Engineer: The target is a META domain-containing protein from Rhodobacterales: MPMRALIALLLISGCMRDETVSAYGAADVTWRLQELNGTAVSAPMTLEFLEGGALRGDAPCNQFNGLNTAPYPWFEVTQLILTERACPNLGAEVEFLSALQSMQQSEIAGATLILRHEDGREMVFSAGD

The starting design is an antibody Fv: VH: EVQLVESGGGLVQPGGSLRLSCAASGFTFSDYSMHWVRKAPGKGLEWVARINTDDGATRYADSVKGRFTISADTSKNTAYLQMNSLRAEDTAVYYCSRPLVPISTLLAYWGQGTLVTVSS VL: DIQMTQSPSSLSASVGDRVTITCRASQDIYNSLAWYQEKPGKAPKLLIYSASTLQSGVPSRFSGSRSGTDFTLTISSLQPEDFATYYCQQFFTQTGTFGQGTKVEIK

A model of the two together, with the target as the first chain:
């Protein structure tokens, strides 16, 4: 195999495209949760999409980091890492994180991000900043 | 499907030692803390220990501090409870459990338990 | 540490009865309370979390409520499969404290 062909193969494999929701309008936005399963939320909760499928956000008591590498319109949060603070809103935090971990699909519609479960549960975020 | 299988229980003399194992499957092991809870005869559930599998941070109930050590091997998807200086009051069914969310004491998934009997 | 006090310690009821079990926390835990069902020879099962949210797959006859530090589990119409021991648990702290349990026996 000639060295030129080997170099060309390495260059092709290095040109991977981002297929996640971040490539379809979710990147560079702080998404603020508005509704959880049709019920308006009272505590601020946020989600941001970063490079390499990374995500981060604020739950009511804790900050979190994680991954979504599923291609759009699919969605799957893995590798969540949280701080370990207790605060009055910990019950709401468990609801938020449990929902986020269960969501299987994403939809971007302008300034709205919707995450969905196959049974009809959903999280509706709006763009901030 | 999340599955947790405990093993290593048995009969042991006071002052003795046992090591319990909890084999986990059906989820990404390093995403969740792992917990041990026990149920002594005629008593209720008592949380014993947890380990955060990502960084190894541990917590223990006061009743077992200094005697029990929780650990995890992410390459084997297994959590362990090393029990030393065992006492009669440590007699219980020991459950391993995984929380609903990564780091919490809200325990959603449980094994069937393994019996530890501490008796002379 | 947070103490969880359940009452009653046991009760007897008939199929179709409304059953109420209470749990009191020794300090404010807000909504950070869960209810579990334990049947003989089986592992505990999570029923309700965050005081009132049903876990997936749990029948709607189970419900939970909170008034300050007092929490209530209600079974609206007791079924034969509901014979079990029920525990509350606070998950506000990293040590998670259980109540002592309530045994529900069917007459």
């Amino acid at each position: 195999m000639p060295m030129r062909a080997l170099i060309a193969l390495l260059l092709i494999s290095g040109c991977m495209r981002d297929e996640t929701v971040s490539a379809y309008g979710a990147a560079d936005v702080t998404w603020r949760l508005q509704e959880l399963n049709g019920t308006a939320v009272s505590a601020p909760m946020t989600l941001e999409f970063l490079e390499g499928g990374a995500l981060r956000g604020d739950a009511p008591c804790n900050q979190f980091n994680g991954l979504n590498t599923a291609p759009y319109p699919w969605f799957e949060v893995t590798q969540l890492i949280l701080t370990e603070r207790a605060c009055p809103n910990l019950g709401a935090e468990v609801e938020f994180l449990s929902a986020l971990q269960s969501m299987q699909q994403s939809e971007i519609a302008g300034a709205t991000l919707i995450l969905r479960h196959e049974d009809g549960r959903e999280m509706v975020f709006s763009a901030g900043d | 499907e999340v599955q947790l299988v405990e093993s290593g229980g048995g009969l042991v003399q006071p002052g003795g030692s046992l090591r319990l194992s909890c084999a986990a499957s059906g989820f990404t092991f390093s995403d969740y803390s792992m917990h041990w809870v026990r149920k002594a005869p005629g008593k209720g559930l008592e949380w014993v220990a947890r380990i955060n599998t990502d960084d190894g941070a541990t917590r223990y109930a006061d009743s077992v501090k200094g005697r029990f050590t929780i650990s995890a091997d992410t390459s084997k998807n297994t959590a362990y409870l090393q029990m030393n200086s065992l006492r009669a009051e440590d007699t219980a069914v020991y459950y391993c459990s995984r929380p609903l969310v990564p780091i919490s004491t809200l325990l959603a998934y449980w094994g069937q338990g393994t019996l530890v009997t501490v008796s002379s | 540490d947070i103490q969880m006090t359940q009452s009653p310690s046991s009760l007897s009821a008939s199929v179709g009865d409304r059953v109420t079990i209470t749990c009191r926390a020794s300090q404010d835990i807000y909504n950070s309370l869960a209810w579990y069902q334990e049947k003989p020879g089986k592992a505990p099962k999570l029923l309700i979390y965050s005081a009132s949210t049903l876990q997936s797959g749990v029948p709607s006859r189970f419900s939970g409520s909170r008034s300050g530090t007092d929490f209530t589990l209600t079974i609206s119409s007791l079924q034969p499969e509901d014979f079990a021991t029920y525990y509350c648990q606070q998950f506000f702290t990293q040590t998670g404290t259980f109540g002592q349990g309530t045994k529900v026996e069917i007459k």

How does it sit?

Analyst: Structures and binding outcomes here are all computed, with no measurements behind them. Numbering is sequential along each chain, and binder residues carry VH or VL. VH V101, VH L106, VL Y49 and VL F91 gather around V94 on a target helix. In the adjoining target loop, VH R50 forms a salt bridge with E84, while VL F92 and VL Y30 cover A86 to P88. This is our first reference, meaning the best design so far.

Engineer: Suppose VH takes N to R at position 52 and S to Y at position 104. Would that upgrade binding?

Analyst: Yes, a predicted upgrade, and the new reference. VH R52 replaces a hydrogen bond to target E84 with a salt bridge and bonds to the L82 backbone. VH R59 also pairs with E84. Where serine had no steady contact, VH Y104 reaches target L82 and L90 and hydrogen-bonds to N62 and E93. Either mutation could account for the gain.

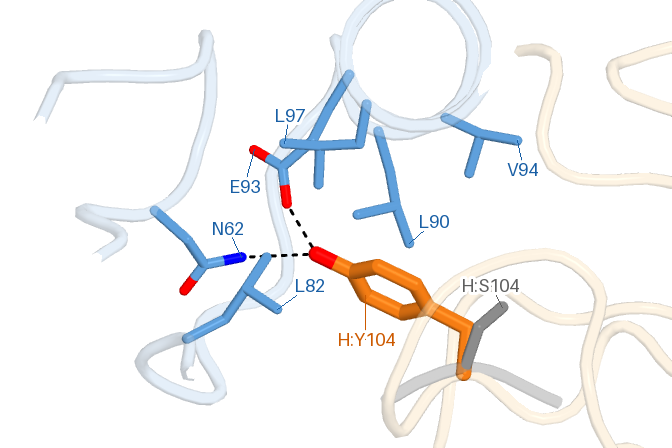
VH S to Y at position 104, with the old side chain gray, the new one orange, and target residues including N62, L82, L90 and E93 blue. The close-ups each come from a single predicted structure, whose polar contacts are dashed; the text goes by what most predictions agree on, which may be fewer bonds.

Engineer: Is binding diminished with VL F to V at position 91 and F to I at position 92?

Analyst: Yes, sharply, in the prediction. The rings lay against target V94 and against A86 and C87, respectively, and the variant has no reliable placement. Smaller, branched side chains may fill that space poorly.

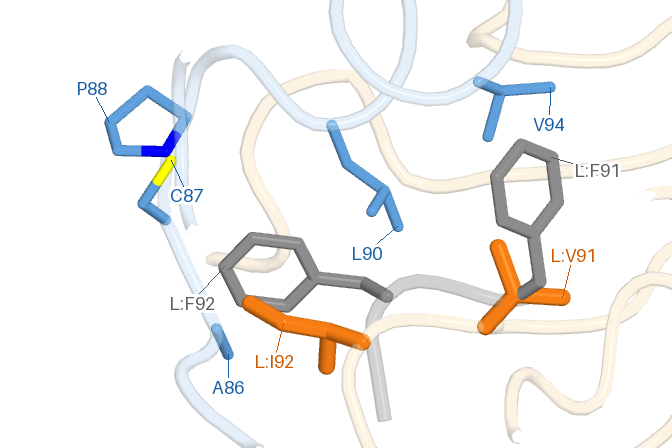
VL F to V at position 91 and F to I at position 92, near target A86, C87 and V94.

Engineer: Any penalty from VH D to V at position 31 with VL T to H at position 53?

Analyst: Yes, a predicted penalty. VH V31 touches target Q79 and L80 but loses aspartate's hydrogen bond to the Q79 backbone. VL H53 still touches target E95 without threonine's hydrogen bond. Target E84 gains a bond from VL Q94 but loses its VH R59 salt bridge. The polar losses may outweigh the gains.

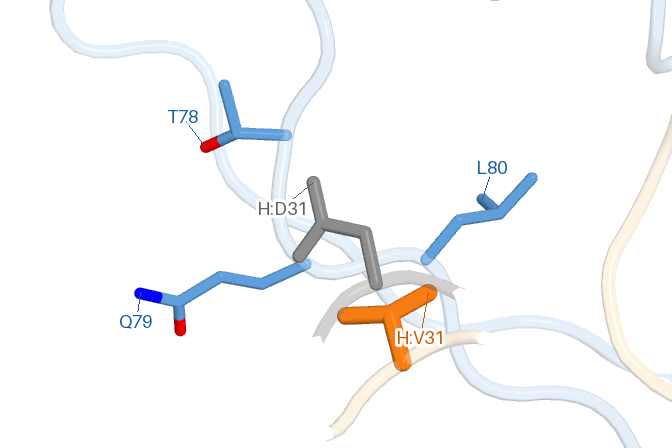
VH D to V at position 31, near target T78, Q79 and L80.

Engineer: Would VH Y to D at position 104 with VL Q to D at position 94 be an upgrade?

Analyst: No, a large predicted downgrade, with no dependable pose. The tyrosine's packing and hydrogen bonds are given up, while the glutamine only grazed target E84. Both aspartates would lie near target acids, E93 and E84, so repulsion is plausible.

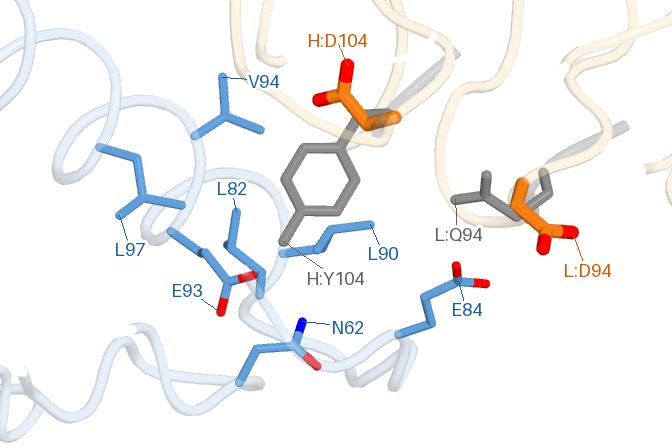
VH Y to D at position 104 and VL Q to D at position 94, overlaid on the reference pose near target E84, L90 and E93.

Engineer: Does VL F to L at position 92 diminish binding?

Analyst: No, predicted binding is about the same, and the reference stays. Leucine keeps the contact with target A86 and drops C87, suggesting that the ring is dispensable here.

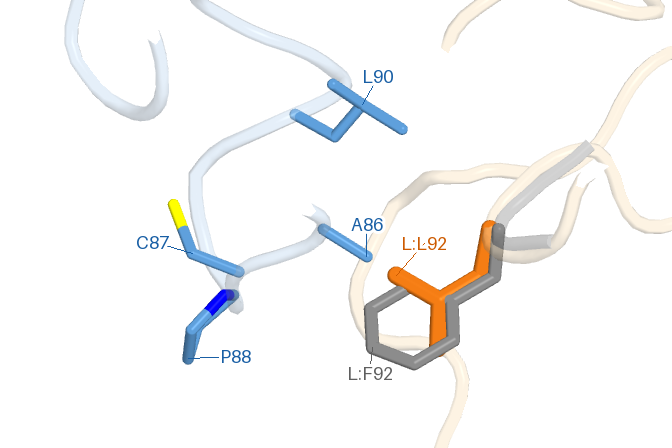
VL F to L at position 92, near target A86 and C87.

Engineer: Any penalty from VH R to N at position 52 and L to Y at position 106?

Analyst: Yes, a heavy computed penalty, and the placement becomes uncertain. The reversion removes a salt bridge to target E84, and tyrosine may crowd target V94, where leucine rested. The starting design docked with VH N52, which casts suspicion on the tyrosine without isolating it.

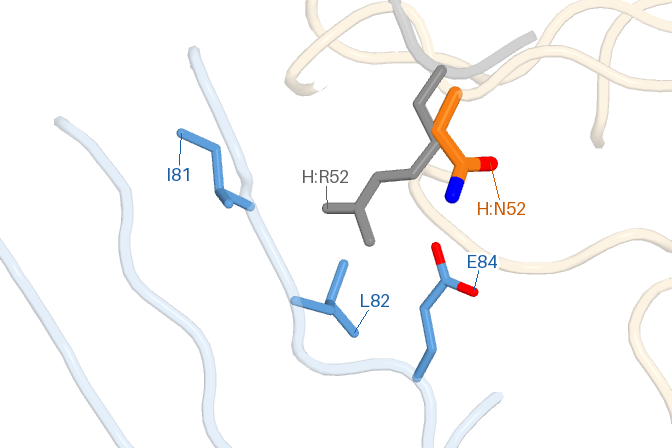
VH R to N at position 52, overlaid on the reference pose near target L82 and E84.

Engineer: Suppose we take VH P to S at position 102 and VL F to P at position 92. An upgrade?

Analyst: No, a modelled downgrade. VH S102 exchanges proline's packing against target L80 and L82 for hydrogen bonds to Q101, and VL P92 lets go of target A86 and C87. The pose shifts, and VH R50 loses its salt bridge. The new bonds apparently cannot compensate.

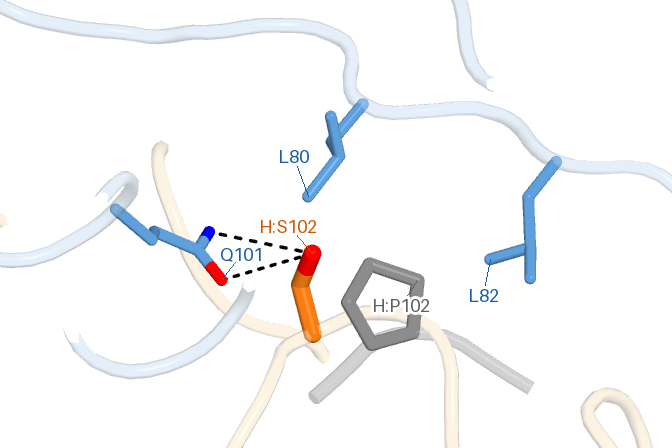
VH P to S at position 102, near target L80, L82 and Q101.

Engineer: Is binding diminished with VH R to H at position 52 and VL T to H at position 53?

Analyst: Yes, greatly, as modelled. VH H52 hydrogen-bonds to target E84 but lacks arginine's salt bridge and bond to the L82 backbone. VL H53 keeps the contacts with target E95, while VL F92 leaves the target loop. Histidine, mostly neutral, may be a poor substitute for arginine, though both mutations could contribute.

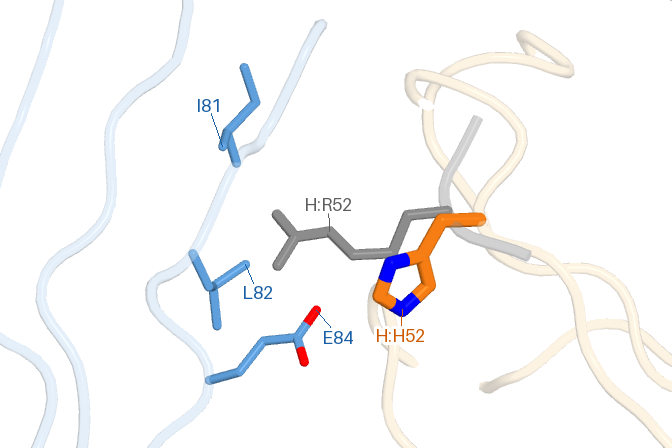
VH R to H at position 52, near target I81, L82 and E84.

Engineer: Any penalty from VL Y to V at position 30 and Y to F at position 49?

Analyst: Yes, a large one is predicted. VL V30 still meets target P88, and VL F49 keeps target V94 and adds E95. Nearby packing changes modestly, so the contacts don't explain a drop this size.

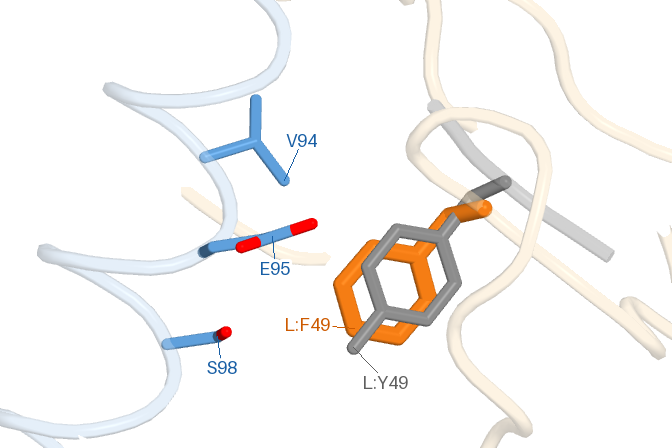
VL Y to F at position 49, near target V94, E95 and S98.

Engineer: Would VL F to L at position 91 alone be an upgrade?

Analyst: No, a steep predicted downgrade, leaving no trustworthy pose. Phenylalanine rested against target V94. Leucine is also hydrophobic, so the ring's size or shape probably matters.

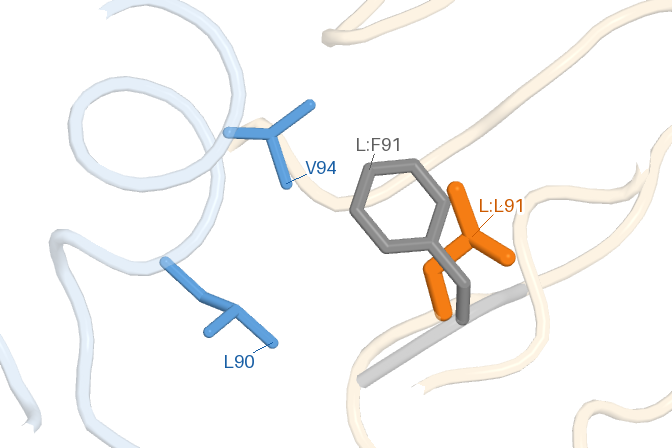
VL F to L at position 91, overlaid on the reference pose near target L90 and V94.

Engineer: Is binding diminished by VH I to G at position 103?

Analyst: No, predicted binding is enhanced, and this becomes the reference. Isoleucine's contacts with target L82 and E84 disappear, and VH R52 and VH V101 lose contacts too, but VH Y104 gains target L97. Glycine may let the binder's loop settle more comfortably; the contacts alone don't explain the gain.

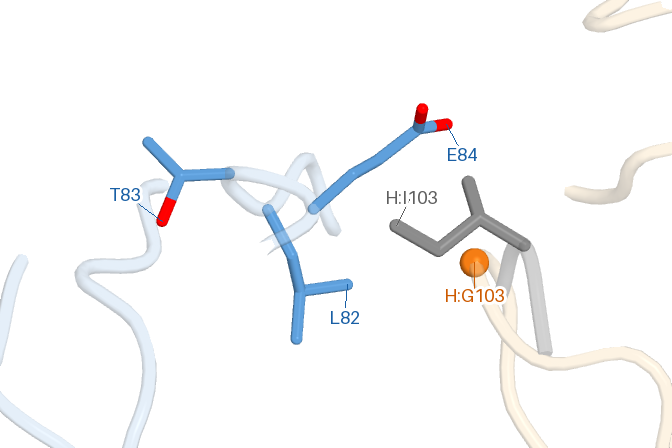
VH I to G at position 103, near target L82, T83 and E84.

Engineer: Any penalty from VH L to T at position 106 with VL S to T at position 32?

Analyst: Yes, a severe predicted penalty. Both original residues only brushed the target. VL T32 now rests against target L90, while VH T106 has no steady contact. VH Y104 gains a bond to target N62 but loses L82 and L97, and VH P102 loses target L80. The mutations may disturb how that VH loop sits.

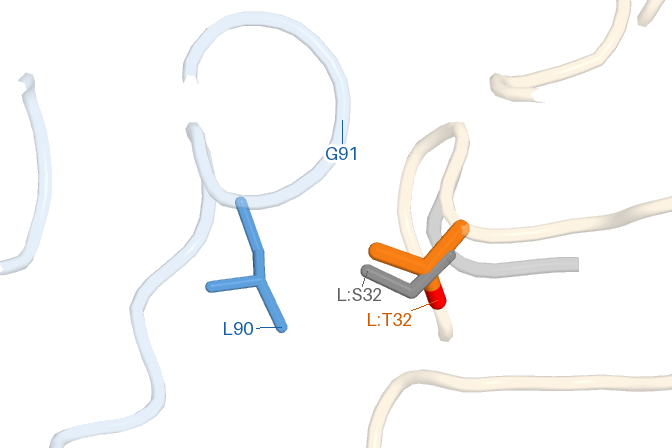
VL S to T at position 32, near target L90 and G91.

Engineer: Suppose we take VH D to F at position 54 and VL S to L at position 50. An upgrade?

Analyst: Yes, a computed upgrade, and both enter the reference. Aspartate hardly reached target I81, whereas VH F54 lies against it and Q79. VL L50 gives up serine's bond to the target G91 backbone but covers V94 as well as G91 and E95. Added nonpolar burial seems to outweigh the losses, which include the VL Y49 and VL T53 contacts, though neither mutation is isolated.

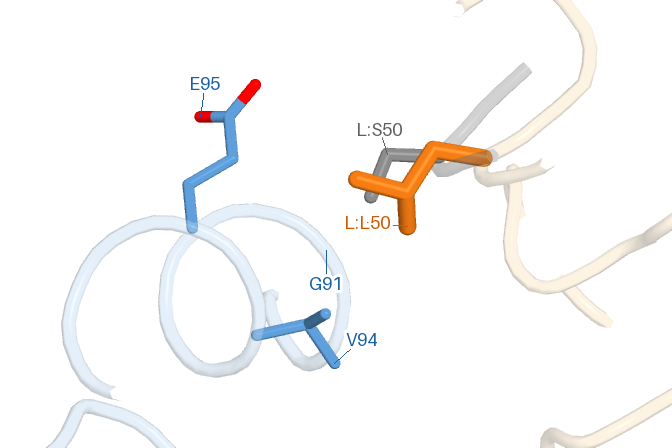
VL S to L at position 50, near target G91, V94 and E95.

Engineer: On this reference, does VL F to L at position 91 diminish binding?

Analyst: Yes, the predicted loss is again large. The ring only skimmed target L90 and V94, and leucine makes no lasting contact. VH Y104, VL L50 and VL F92 each lose some packing, suggesting that the ring supports its neighbours.

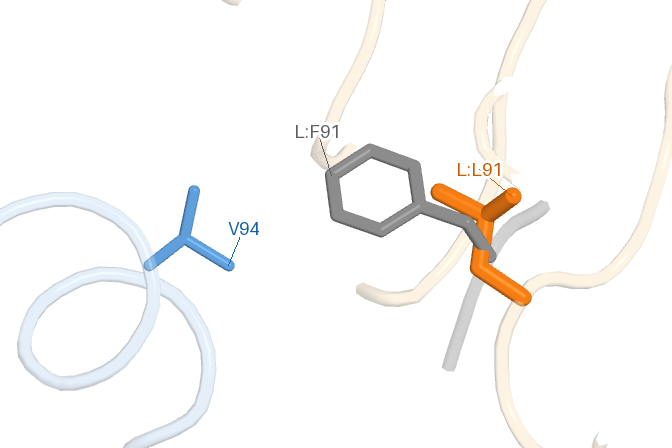
VL F to L at position 91, near target V94.

Engineer: Any penalty from VL F to L at both positions 91 and 92?

Analyst: Yes, a large modelled penalty. VL L91 has no steady contact, and VL L92 keeps target A86 but loses C87 and L90. The position 91 mutation is damaging alone, so it could explain the result.

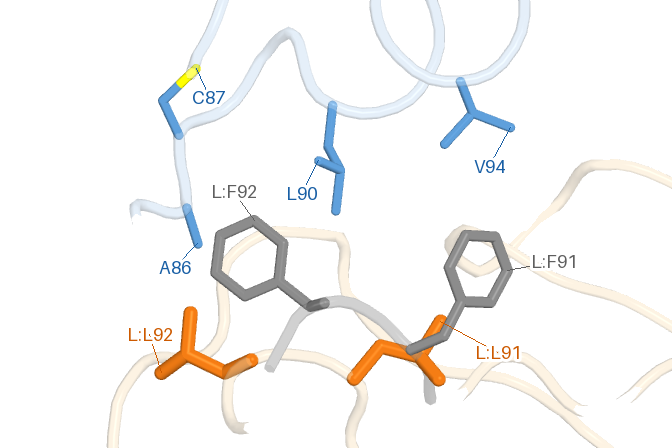
VL F to L at positions 91 and 92, near target A86, C87, L90 and V94.

Engineer: Which design is best overall?

Analyst: The current reference, predicted to bind far better than the start: VH: EVQLVESGGGLVQPGGSLRLSCAASGFTFSDYSMHWVRKAPGKGLEWVARIRTFDGATRYADSVKGRFTISADTSKNTAYLQMNSLRAEDTAVYYCSRPLVPGYTLLAYWGQGTLVTVSS VL: DIQMTQSPSSLSASVGDRVTITCRASQDIYNSLAWYQEKPGKAPKLLIYLASTLQSGVPSRFSGSRSGTDFTLTISSLQPEDFATYYCQQFFTQTGTFGQGTKVEIK

In VH it carries N to R at position 52, D to F at 54, I to G at 103 and S to Y at 104. In VL it carries S to L at position 50.

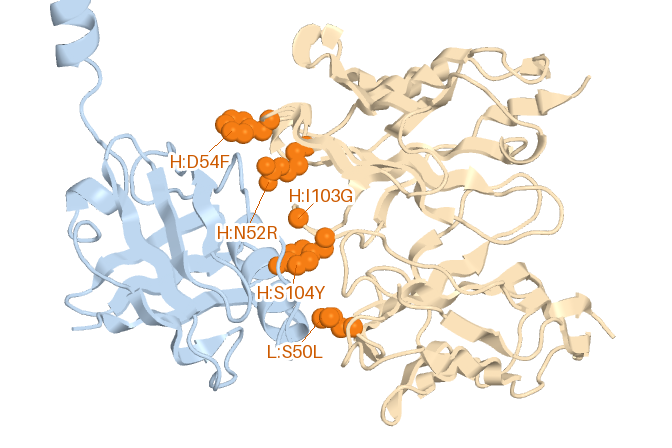
The whole final complex, with the target pale blue, the binder pale orange and side chains that differ from the start as orange spheres.

Engineer: What does this target want from a binder?

Analyst: The predictions favor broad hydrophobic coverage, with positive charge beside target E84, where VH R50 and VH R59 form salt bridges. Arginine is also favored at VH 52, though it has no steady final contact and never changes alone. On the target helix, they favor tyrosine at VH 104, which packs from L90 to L97 and hydrogen-bonds to E93, alongside nonpolar VH V101 and VL L50. Along the target loop, they favor VH F54, VH P102, VL Y30 and a hydrophobic residue at VL 92. VH D31 and VH Y32 add hydrogen bonds to target Q79 and Q101.

They also favor glycine at VH 103 and phenylalanine at VL 91, despite little direct contact. Above all, avoid shrinking that ring. Less certainly, since the evidence comes from paired mutations, avoid acids facing target E84 or E93, replacing VH L106, or exchanging the tyrosines at VL 30 and 49.